Engineer: The target is an HTH araC/xylS-type domain-containing protein from a Bacteroidota bacterium: MKPSKHEHDLVLKAIIEHYTSTQFTAQRLAEIIGITEKRLNDICHTHFGKTPARLIQNYRIQRALEYHAEMGEENFNCILVGFDNHRRYVTALKKYRSTLKQ

The starting binder is a nanobody: EVQLVESGGGVVQPGGSLRLSCAASGSVSGIIIMAWYRQAPGKQRELVALINPDDGTHSADSVKGRFTISRVNAKDTVYLQMNSLRPEDTALYYCYMLRLVGGRHHTYWGQGTLVTVSS

The two are predicted to dock like this:
């Protein structure tokens, strides 16, 4: 079955509503919207060209950059966007920035 | 317009306890973070603790084990229980709320409640 616009919207809504939870994973996303992880992978590939994990990570980084504009990078804490590990956050940020240079 | 009202600040001796509360005006939907920040004189504002929609909590390393954030679902109220207070905890404490409404993020800050820890 091909992914629908409704499923696309459900994925985005769940990410926007839950990304701040450190326990929010691709598995949890699938559970929240009531589908299998395989189906979630198909939806994300079709509509976004990315894995669910990558979509979640990218959204967290985008929000982090908005926080930097609001309160300054020095005062930002990565827990605000669902990273409980600073090293992992720095790695994700570097990866995100490298894609923007392309 | 949503307003955040903090209370519970005051003067306390080192080792003492205080409980801060933050109430949102009216019934508020779309909350994705409630948090406490603090700002000591001459310092930058820093995150103290947060709670998210899945009731996950986090506290800054400097207060971990001493401060606990909690939320009462029947009220749009968040608390910060502060135990074993130290002089370096002296600061203006602000409530912070992040909402998602109509696909847009909206941020709200309280006016702050002063906590002074001195002998």
């Amino acid at each position: 079955m091909k992914p629908s616009k409704h499923e696309h919207d459900l994925v985005l809504k769940a990410i926007i509503e839950h990304y701040t939870s450190t326990q929010f994973t691709a598995q949890r996303l699938a559970e929240i919207i009531g589908i299998t992880e395989k189906r979630l992978n198909d939806i994300c590939h079709t509509h976004f060209g990315k894995t669910p994990a990558r979509l979640i990570q990218n959204y967290r980084i985008q929000r982090a950059l908005e926080y930097h504009a609001e309160m300054g990078e020095e005062n930002f804490n990565c827990i605000l966007v669902g990273f409980d590990n600073h090293r992992r956050y720095v790695t994700a940020l570097k990866k995100y920035r490298s894609t923007l240079k392309q | 317009e949503v307003q955040l009202v903090e209370s519970g600040g005051g003067v306390v001796q080192p080792g003492g306890s205080l409980r801060l509360s933050c109430a949102a005006s009216g019934s508020v939907s779309g909350i994705i973070i409630m948090a406490w920040y603090r700002q000591a004189p001459g310092k930058q504002r820093e995150l103290v603790a947060l709670i998210n929609p899945d009731d996950g909590t986090h506290s800054a390393d400097s207060v971990k084990g001493r401060f606990t954030i909690s939320r009462v679902n029947a009220k749009d109220t968040v608390y910060l229980q502060m135990n074993s207070l130290r002089p370096e905890d002296t600061a203006l404490y602000y409530c912070y709320m992040l909402r998602l409404v109509g696909g847009r993020h909206h941020t709200y800050w309280g006016q702050g409640t002063l906590v002074t820890v001195s002998s």

How does it sit, numbering each chain sequentially rather than by antibody convention?

Analyst: All structures and binding outcomes here are computed, not measured. In CDR1, I32 and I33 meet target Y19, T20 and L80. In CDR2, L50, N52 and H58 cover target S21, I79 and L80. In CDR3, L100 lies against target I16 and E17, and H105 against target R63. Framework Q44 and L47 touch target E74 and N77.

Engineer: Which way does binding move with N to K at position 52?

Analyst: Neither way appreciably, by prediction. This CDR2 lysine trades asparagine's contact with target S21 for hydrogen bonds to the target backbone at T20 and I79. CDR1 loses contacts with target Y19 and T20, perhaps cancelling the gain. The starting design remains the incumbent.

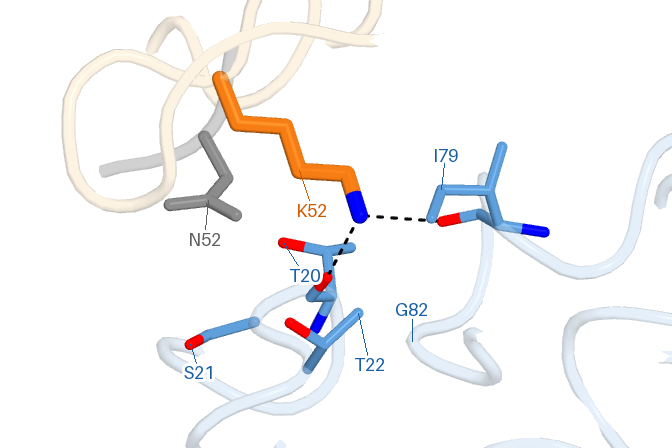
N to K at position 52 near target T20, S21 and I79, with the old side chain gray, the new orange and target residues blue. These views use one predicted model apiece and draw its polar contacts as dashes; the text counts only contacts that most of the models share.

Engineer: Does combining N to Y at position 52, P to K at 53 and D to L at 54 outperform the incumbent?

Analyst: No, it is predicted to bind far worse. The original CDR2 residues touch target S21 and graze E17, H18 and T20. The variant cannot be placed reliably, so contacts offer no explanation.

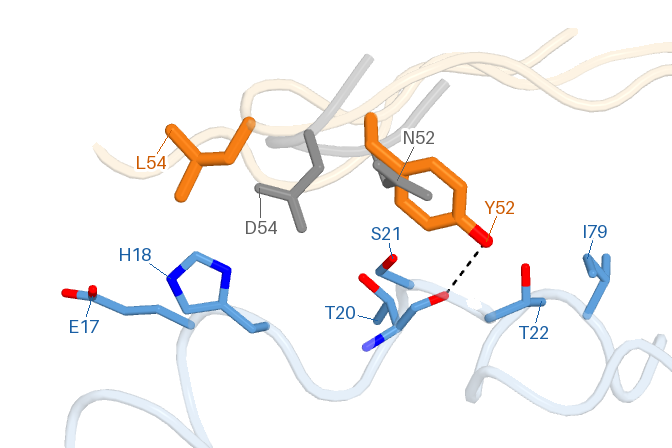
N to Y at position 52 and D to L at 54, near target H18, T20 and S21.

Engineer: How does H to F at position 105 alter recognition?

Analyst: Predicted recognition worsens greatly. The CDR3 histidine rests against target R63, but with phenylalanine the binder's placement is too uncertain to interpret.

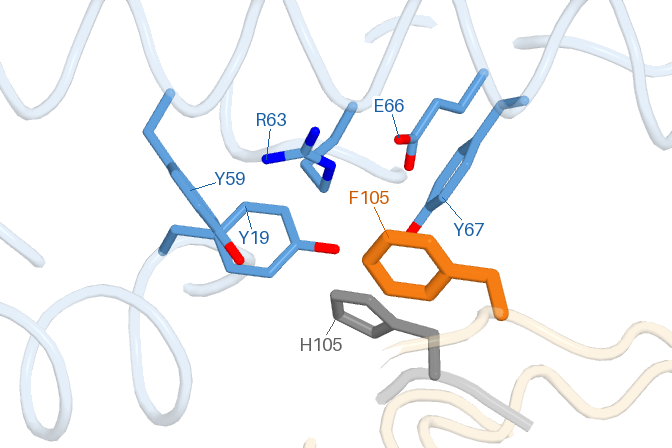
H to F at position 105, near target Y19, R63 and Y67.

Engineer: Does T to H at position 107 hurt or help?

Analyst: It helps predicted binding greatly. Threonine in CDR3 only brushes target E70, whereas histidine hydrogen-bonds to it and fits against target Y67, E70 and M71. The larger polar ring seems to suit this helical surface. Binder Y37 and R45 also engage target N75, and binder L98 reaches target Y67, though binder Q44 and H105 lose contacts. This becomes the incumbent.

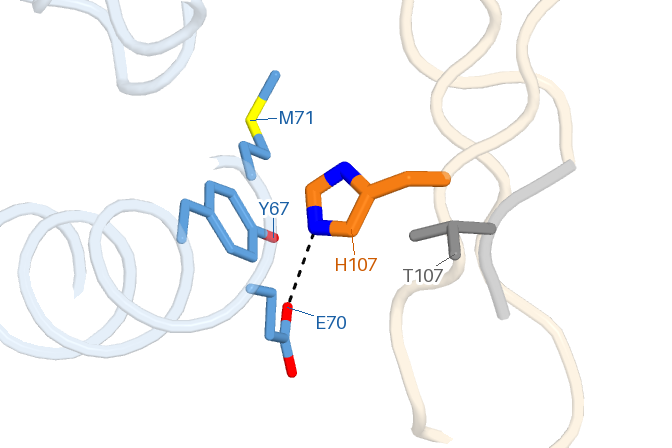
T to H at position 107, near target Y67, E70 and M71.

Engineer: Does H to R at position 107 reduce binding?

Analyst: Yes, predicted binding falls. Arginine forms salt bridges with target E66 and E70 but gives up M71, and framework contacts with target N75 disappear. Matching charges apparently cannot replace the ring's fit.

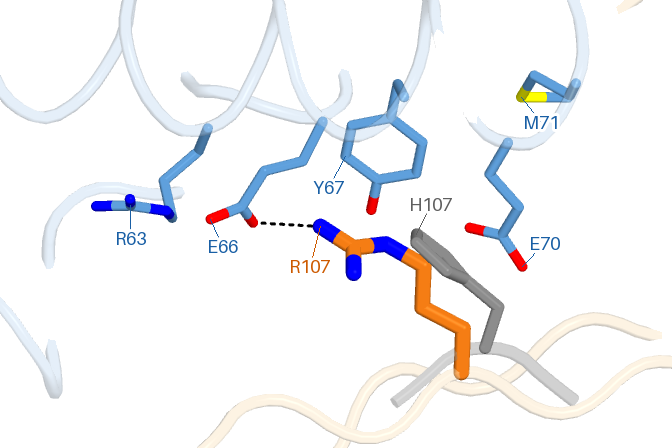
H to R at position 107, near target E66, E70 and M71.

Engineer: In which direction does I to L at position 32 take binding?

Analyst: Upward, by prediction. In the incumbent, this CDR1 isoleucine only skims target E17 and T20. Leucine settles against target Y19 and makes a backbone hydrogen bond to T20, possibly because it branches farther from the main chain. Although binder R45 loses its bond to target N75, this is the new incumbent.

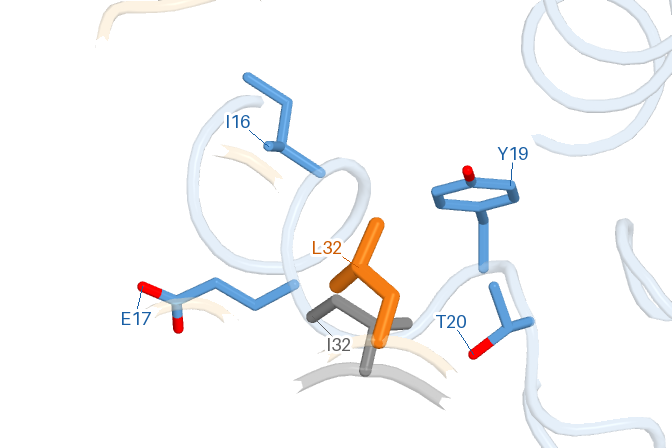
I to L at position 32, near target E17, Y19 and T20.

Engineer: Does a design with L to F at position 32, I to T at 33 and P to L at 53 beat the incumbent?

Analyst: No, its predicted binding is weaker. Phenylalanine loses leucine's hold on target Y19 and T20, threonine gives up isoleucine's packing against target T20 and L80, and position 53 stays peripheral. Binder D54 also loses its hydrogen bond to target H18. Poorer CDR1 fit is plausible, but no substitution is isolated.

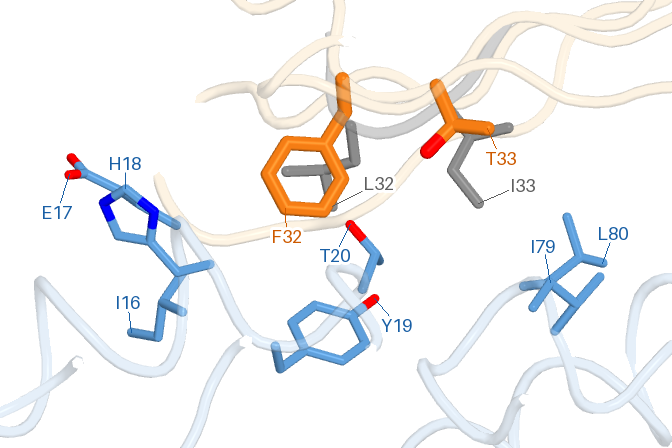
L to F at position 32 and I to T at 33, near target Y19, T20 and L80.

Engineer: What happens to recognition with L to N at position 32, H to M at 58 and H to Y at 105?

Analyst: It is predicted to worsen sharply. Asparagine loses the contacts with target Y19 and T20, while methionine keeps target I79 and adds D84. The incumbent's H105 hydrogen-bonds to target Y19 and Y67; tyrosine touches both but bonds to the target's I16 backbone instead. Either loss could contribute.

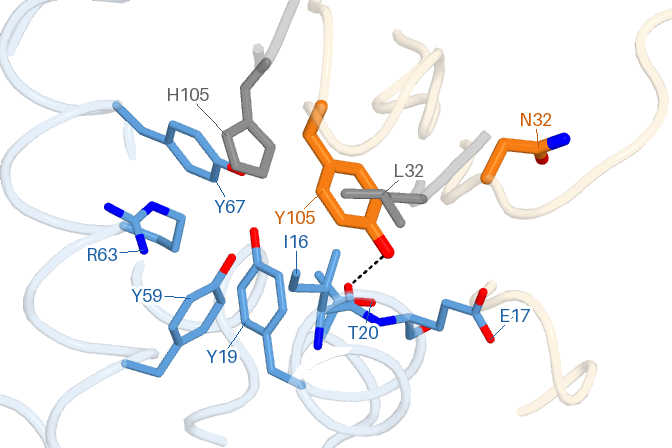
H to Y at position 105 and L to N at 32, near target I16, Y19 and Y67.

Engineer: On this incumbent, does H to F at position 105 alone help or hurt?

Analyst: It hurts predicted binding badly. Phenylalanine contacts target Y19 and R63 but cannot make histidine's hydrogen bonds. Binder L32 also leaves target Y19, and binder H107 leaves target M71. An aromatic ring alone seems insufficient.

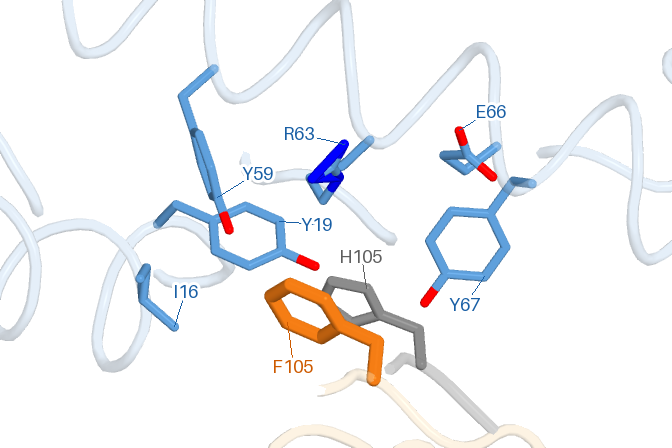
H to F at position 105, near target Y19, R63 and Y67.

Engineer: Does N to K at position 52 reduce this incumbent's binding?

Analyst: Yes, modelled binding drops. Lysine again swaps target S21 for the backbone of T20 and I79, while binder L32 loses its backbone bond to target T20. A previously neutral substitution can be costly in another background.

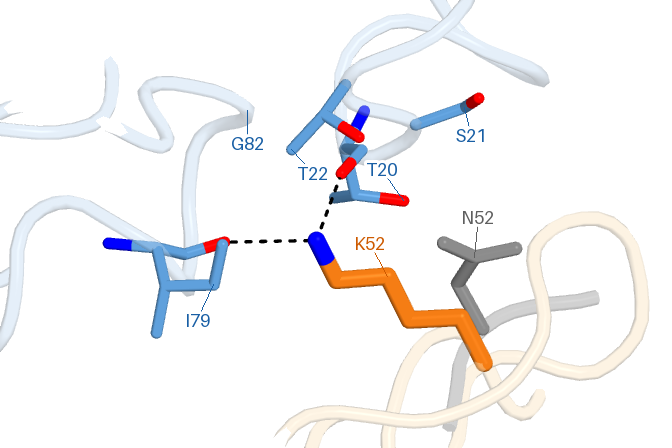
N to K at position 52, near target T20, S21 and I79.

Engineer: Which way does binding go with H to Q at position 105?

Analyst: Steeply downward, in the predictions. Glutamine keeps the hydrogen bond to target Y19 and touches R63, but loses both bond and packing with target Y67. Binder L98 loses that tyrosine too. Despite new contacts elsewhere, polarity without the ring appears inadequate.

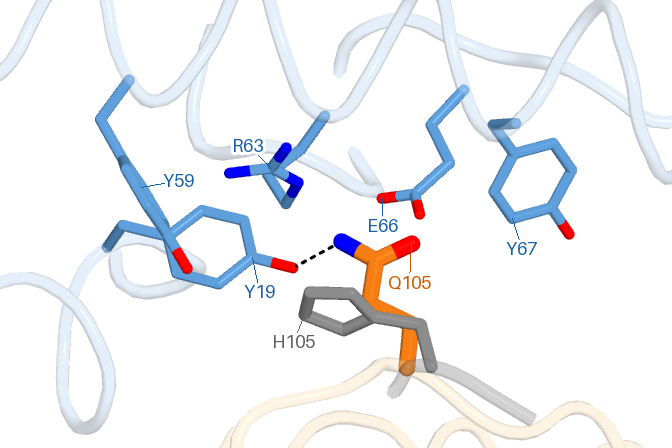
H to Q at position 105, near target Y19, R63 and Y67.

Engineer: Does N to Y at position 52 outperform the incumbent?

Analyst: No, it is expected to bind less well. Tyrosine retains target S21 and bonds to the T20 backbone, but binder L32 and D54 lose their hydrogen bonds to target T20 and H18. Its bulk may unsettle its neighbours.

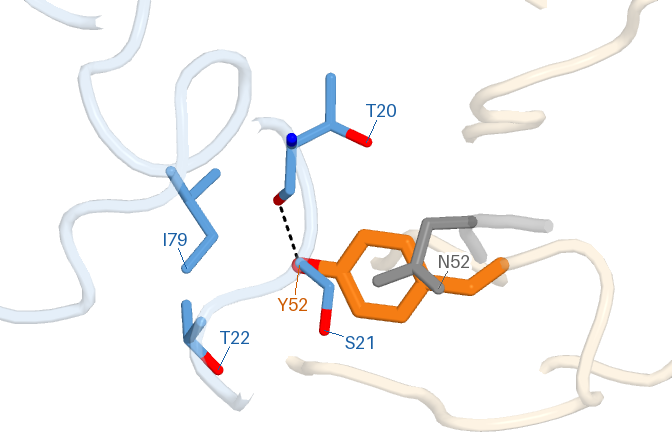
N to Y at position 52, near target T20 and S21.

Engineer: How does D to K at position 54 affect recognition?

Analyst: Predicted recognition is essentially unchanged. The CDR2 aspartate hydrogen-bonds to target H18 and touches S21; lysine simply leans on H18. New bonds from binder N52 and D55 to target T20 and S21 may compensate. The incumbent stays.

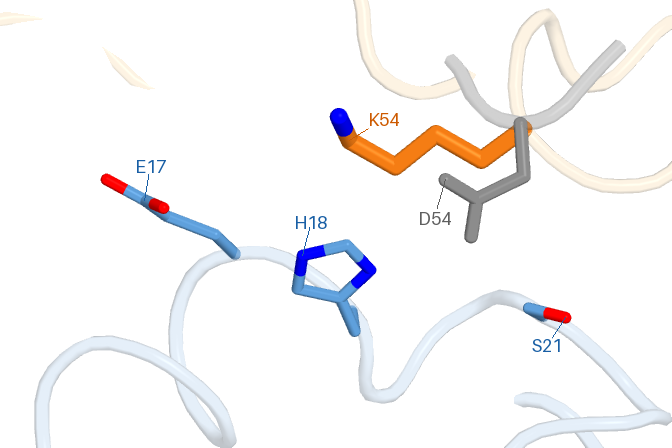
D to K at position 54, near target H18 and S21.

Engineer: Together, do P to A at position 53, G to L at 103 and H to Y at 106 hurt or help?

Analyst: They help predicted binding, and all carry forward. Alanine, like proline, only grazes target E17 and T20. In CDR3, leucine newly brushes target I16, while position 106 still has no lasting contact. Binder R45 regains its bond to target N75, and binder L32 exchanges its bond to target T20 for packing. These contacts do not clearly explain the gain or single out a substitution.

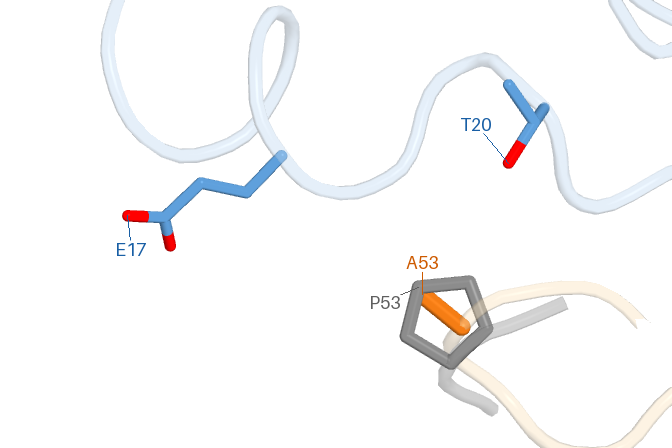
P to A at position 53, near target E17 and T20.

Engineer: Is binding reduced by L to M at position 50, N to L at 52 and H to L at 58?

Analyst: Yes, predicted binding falls greatly. Methionine keeps target I79 but loses L80, while both new leucines retain their predecessors' partners. Binder D54 loses target H18 and S21, and binder L32 loses target T20. Removing polar groups may disturb CDR2, though the blame cannot be divided.

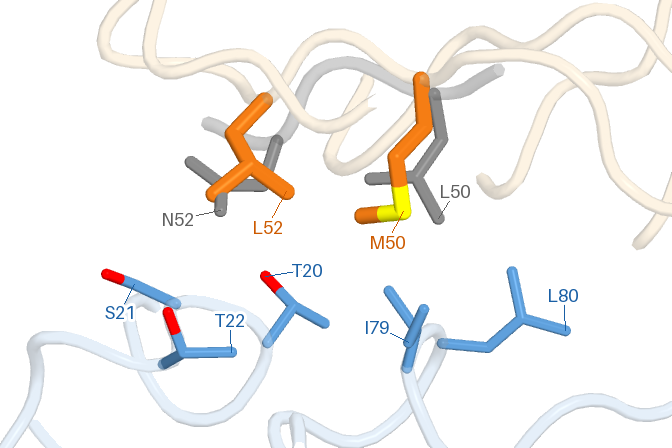
N to L at position 52 and L to M at 50, near target S21, I79 and L80.

Engineer: Which way does L to A at position 50 move binding?

Analyst: Predicted binding stays about level. Alanine surrenders leucine's packing against target I79 and L80, but binder Y96 reaches target L80 and binder L32 regains its backbone bond to target T20, perhaps compensating. The incumbent keeps leucine.

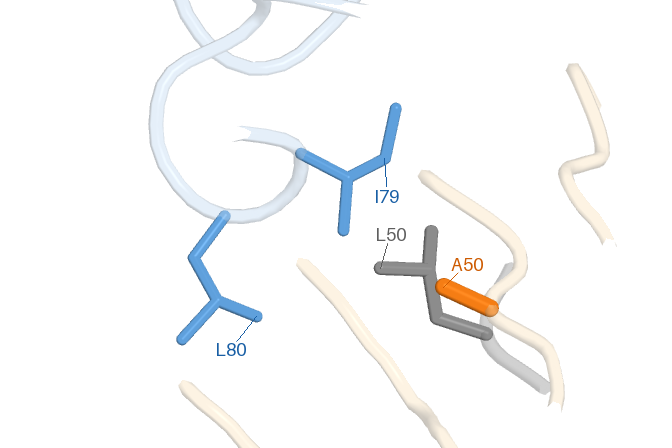
L to A at position 50, near target I79 and L80.

Engineer: Which design is best overall?

Analyst: The one carrying L32, A53, L103, Y106 and H107: EVQLVESGGGVVQPGGSLRLSCAASGSVSGILIMAWYRQAPGKQRELVALINADDGTHSADSVKGRFTISRVNAKDTVYLQMNSLRPEDTALYYCYMLRLVGLRHYHYWGQGTLVTVSS

It is predicted to bind far better than the start, with a confidently modelled interface.

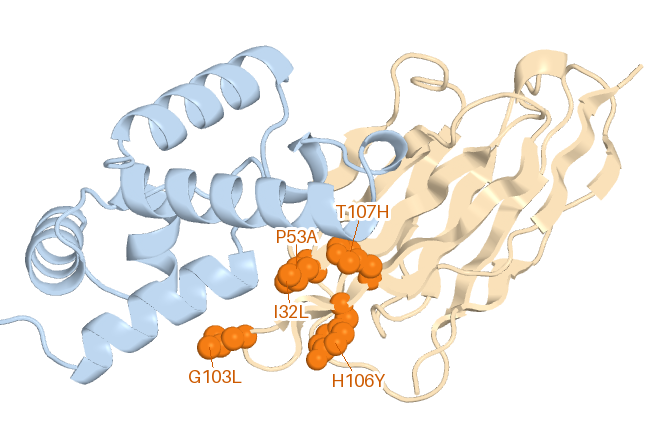
The final complex, with the target pale blue, the binder pale orange and the substituted side chains as orange spheres.

Engineer: What does this target want from a binder?

Analyst: The predictions favor compact polar rings in CDR3: H105 bridging target Y19 and Y67, and H107 against target Y67, E70 and M71. They favor aliphatic L32 and I33 around target Y19, T20 and L80, and small, polar N52 beside target T20 and S21, with framework Y37 and R45 meeting target N75. Binder A53, L103 and Y106 are supported only as a group, while position 50 tolerates alanine and 54 tolerates lysine.

They disfavor phenylalanine or glutamine at 105, arginine at 107 and larger residues at 52, where an added hydrogen bond tends to come at the expense of neighbouring contacts.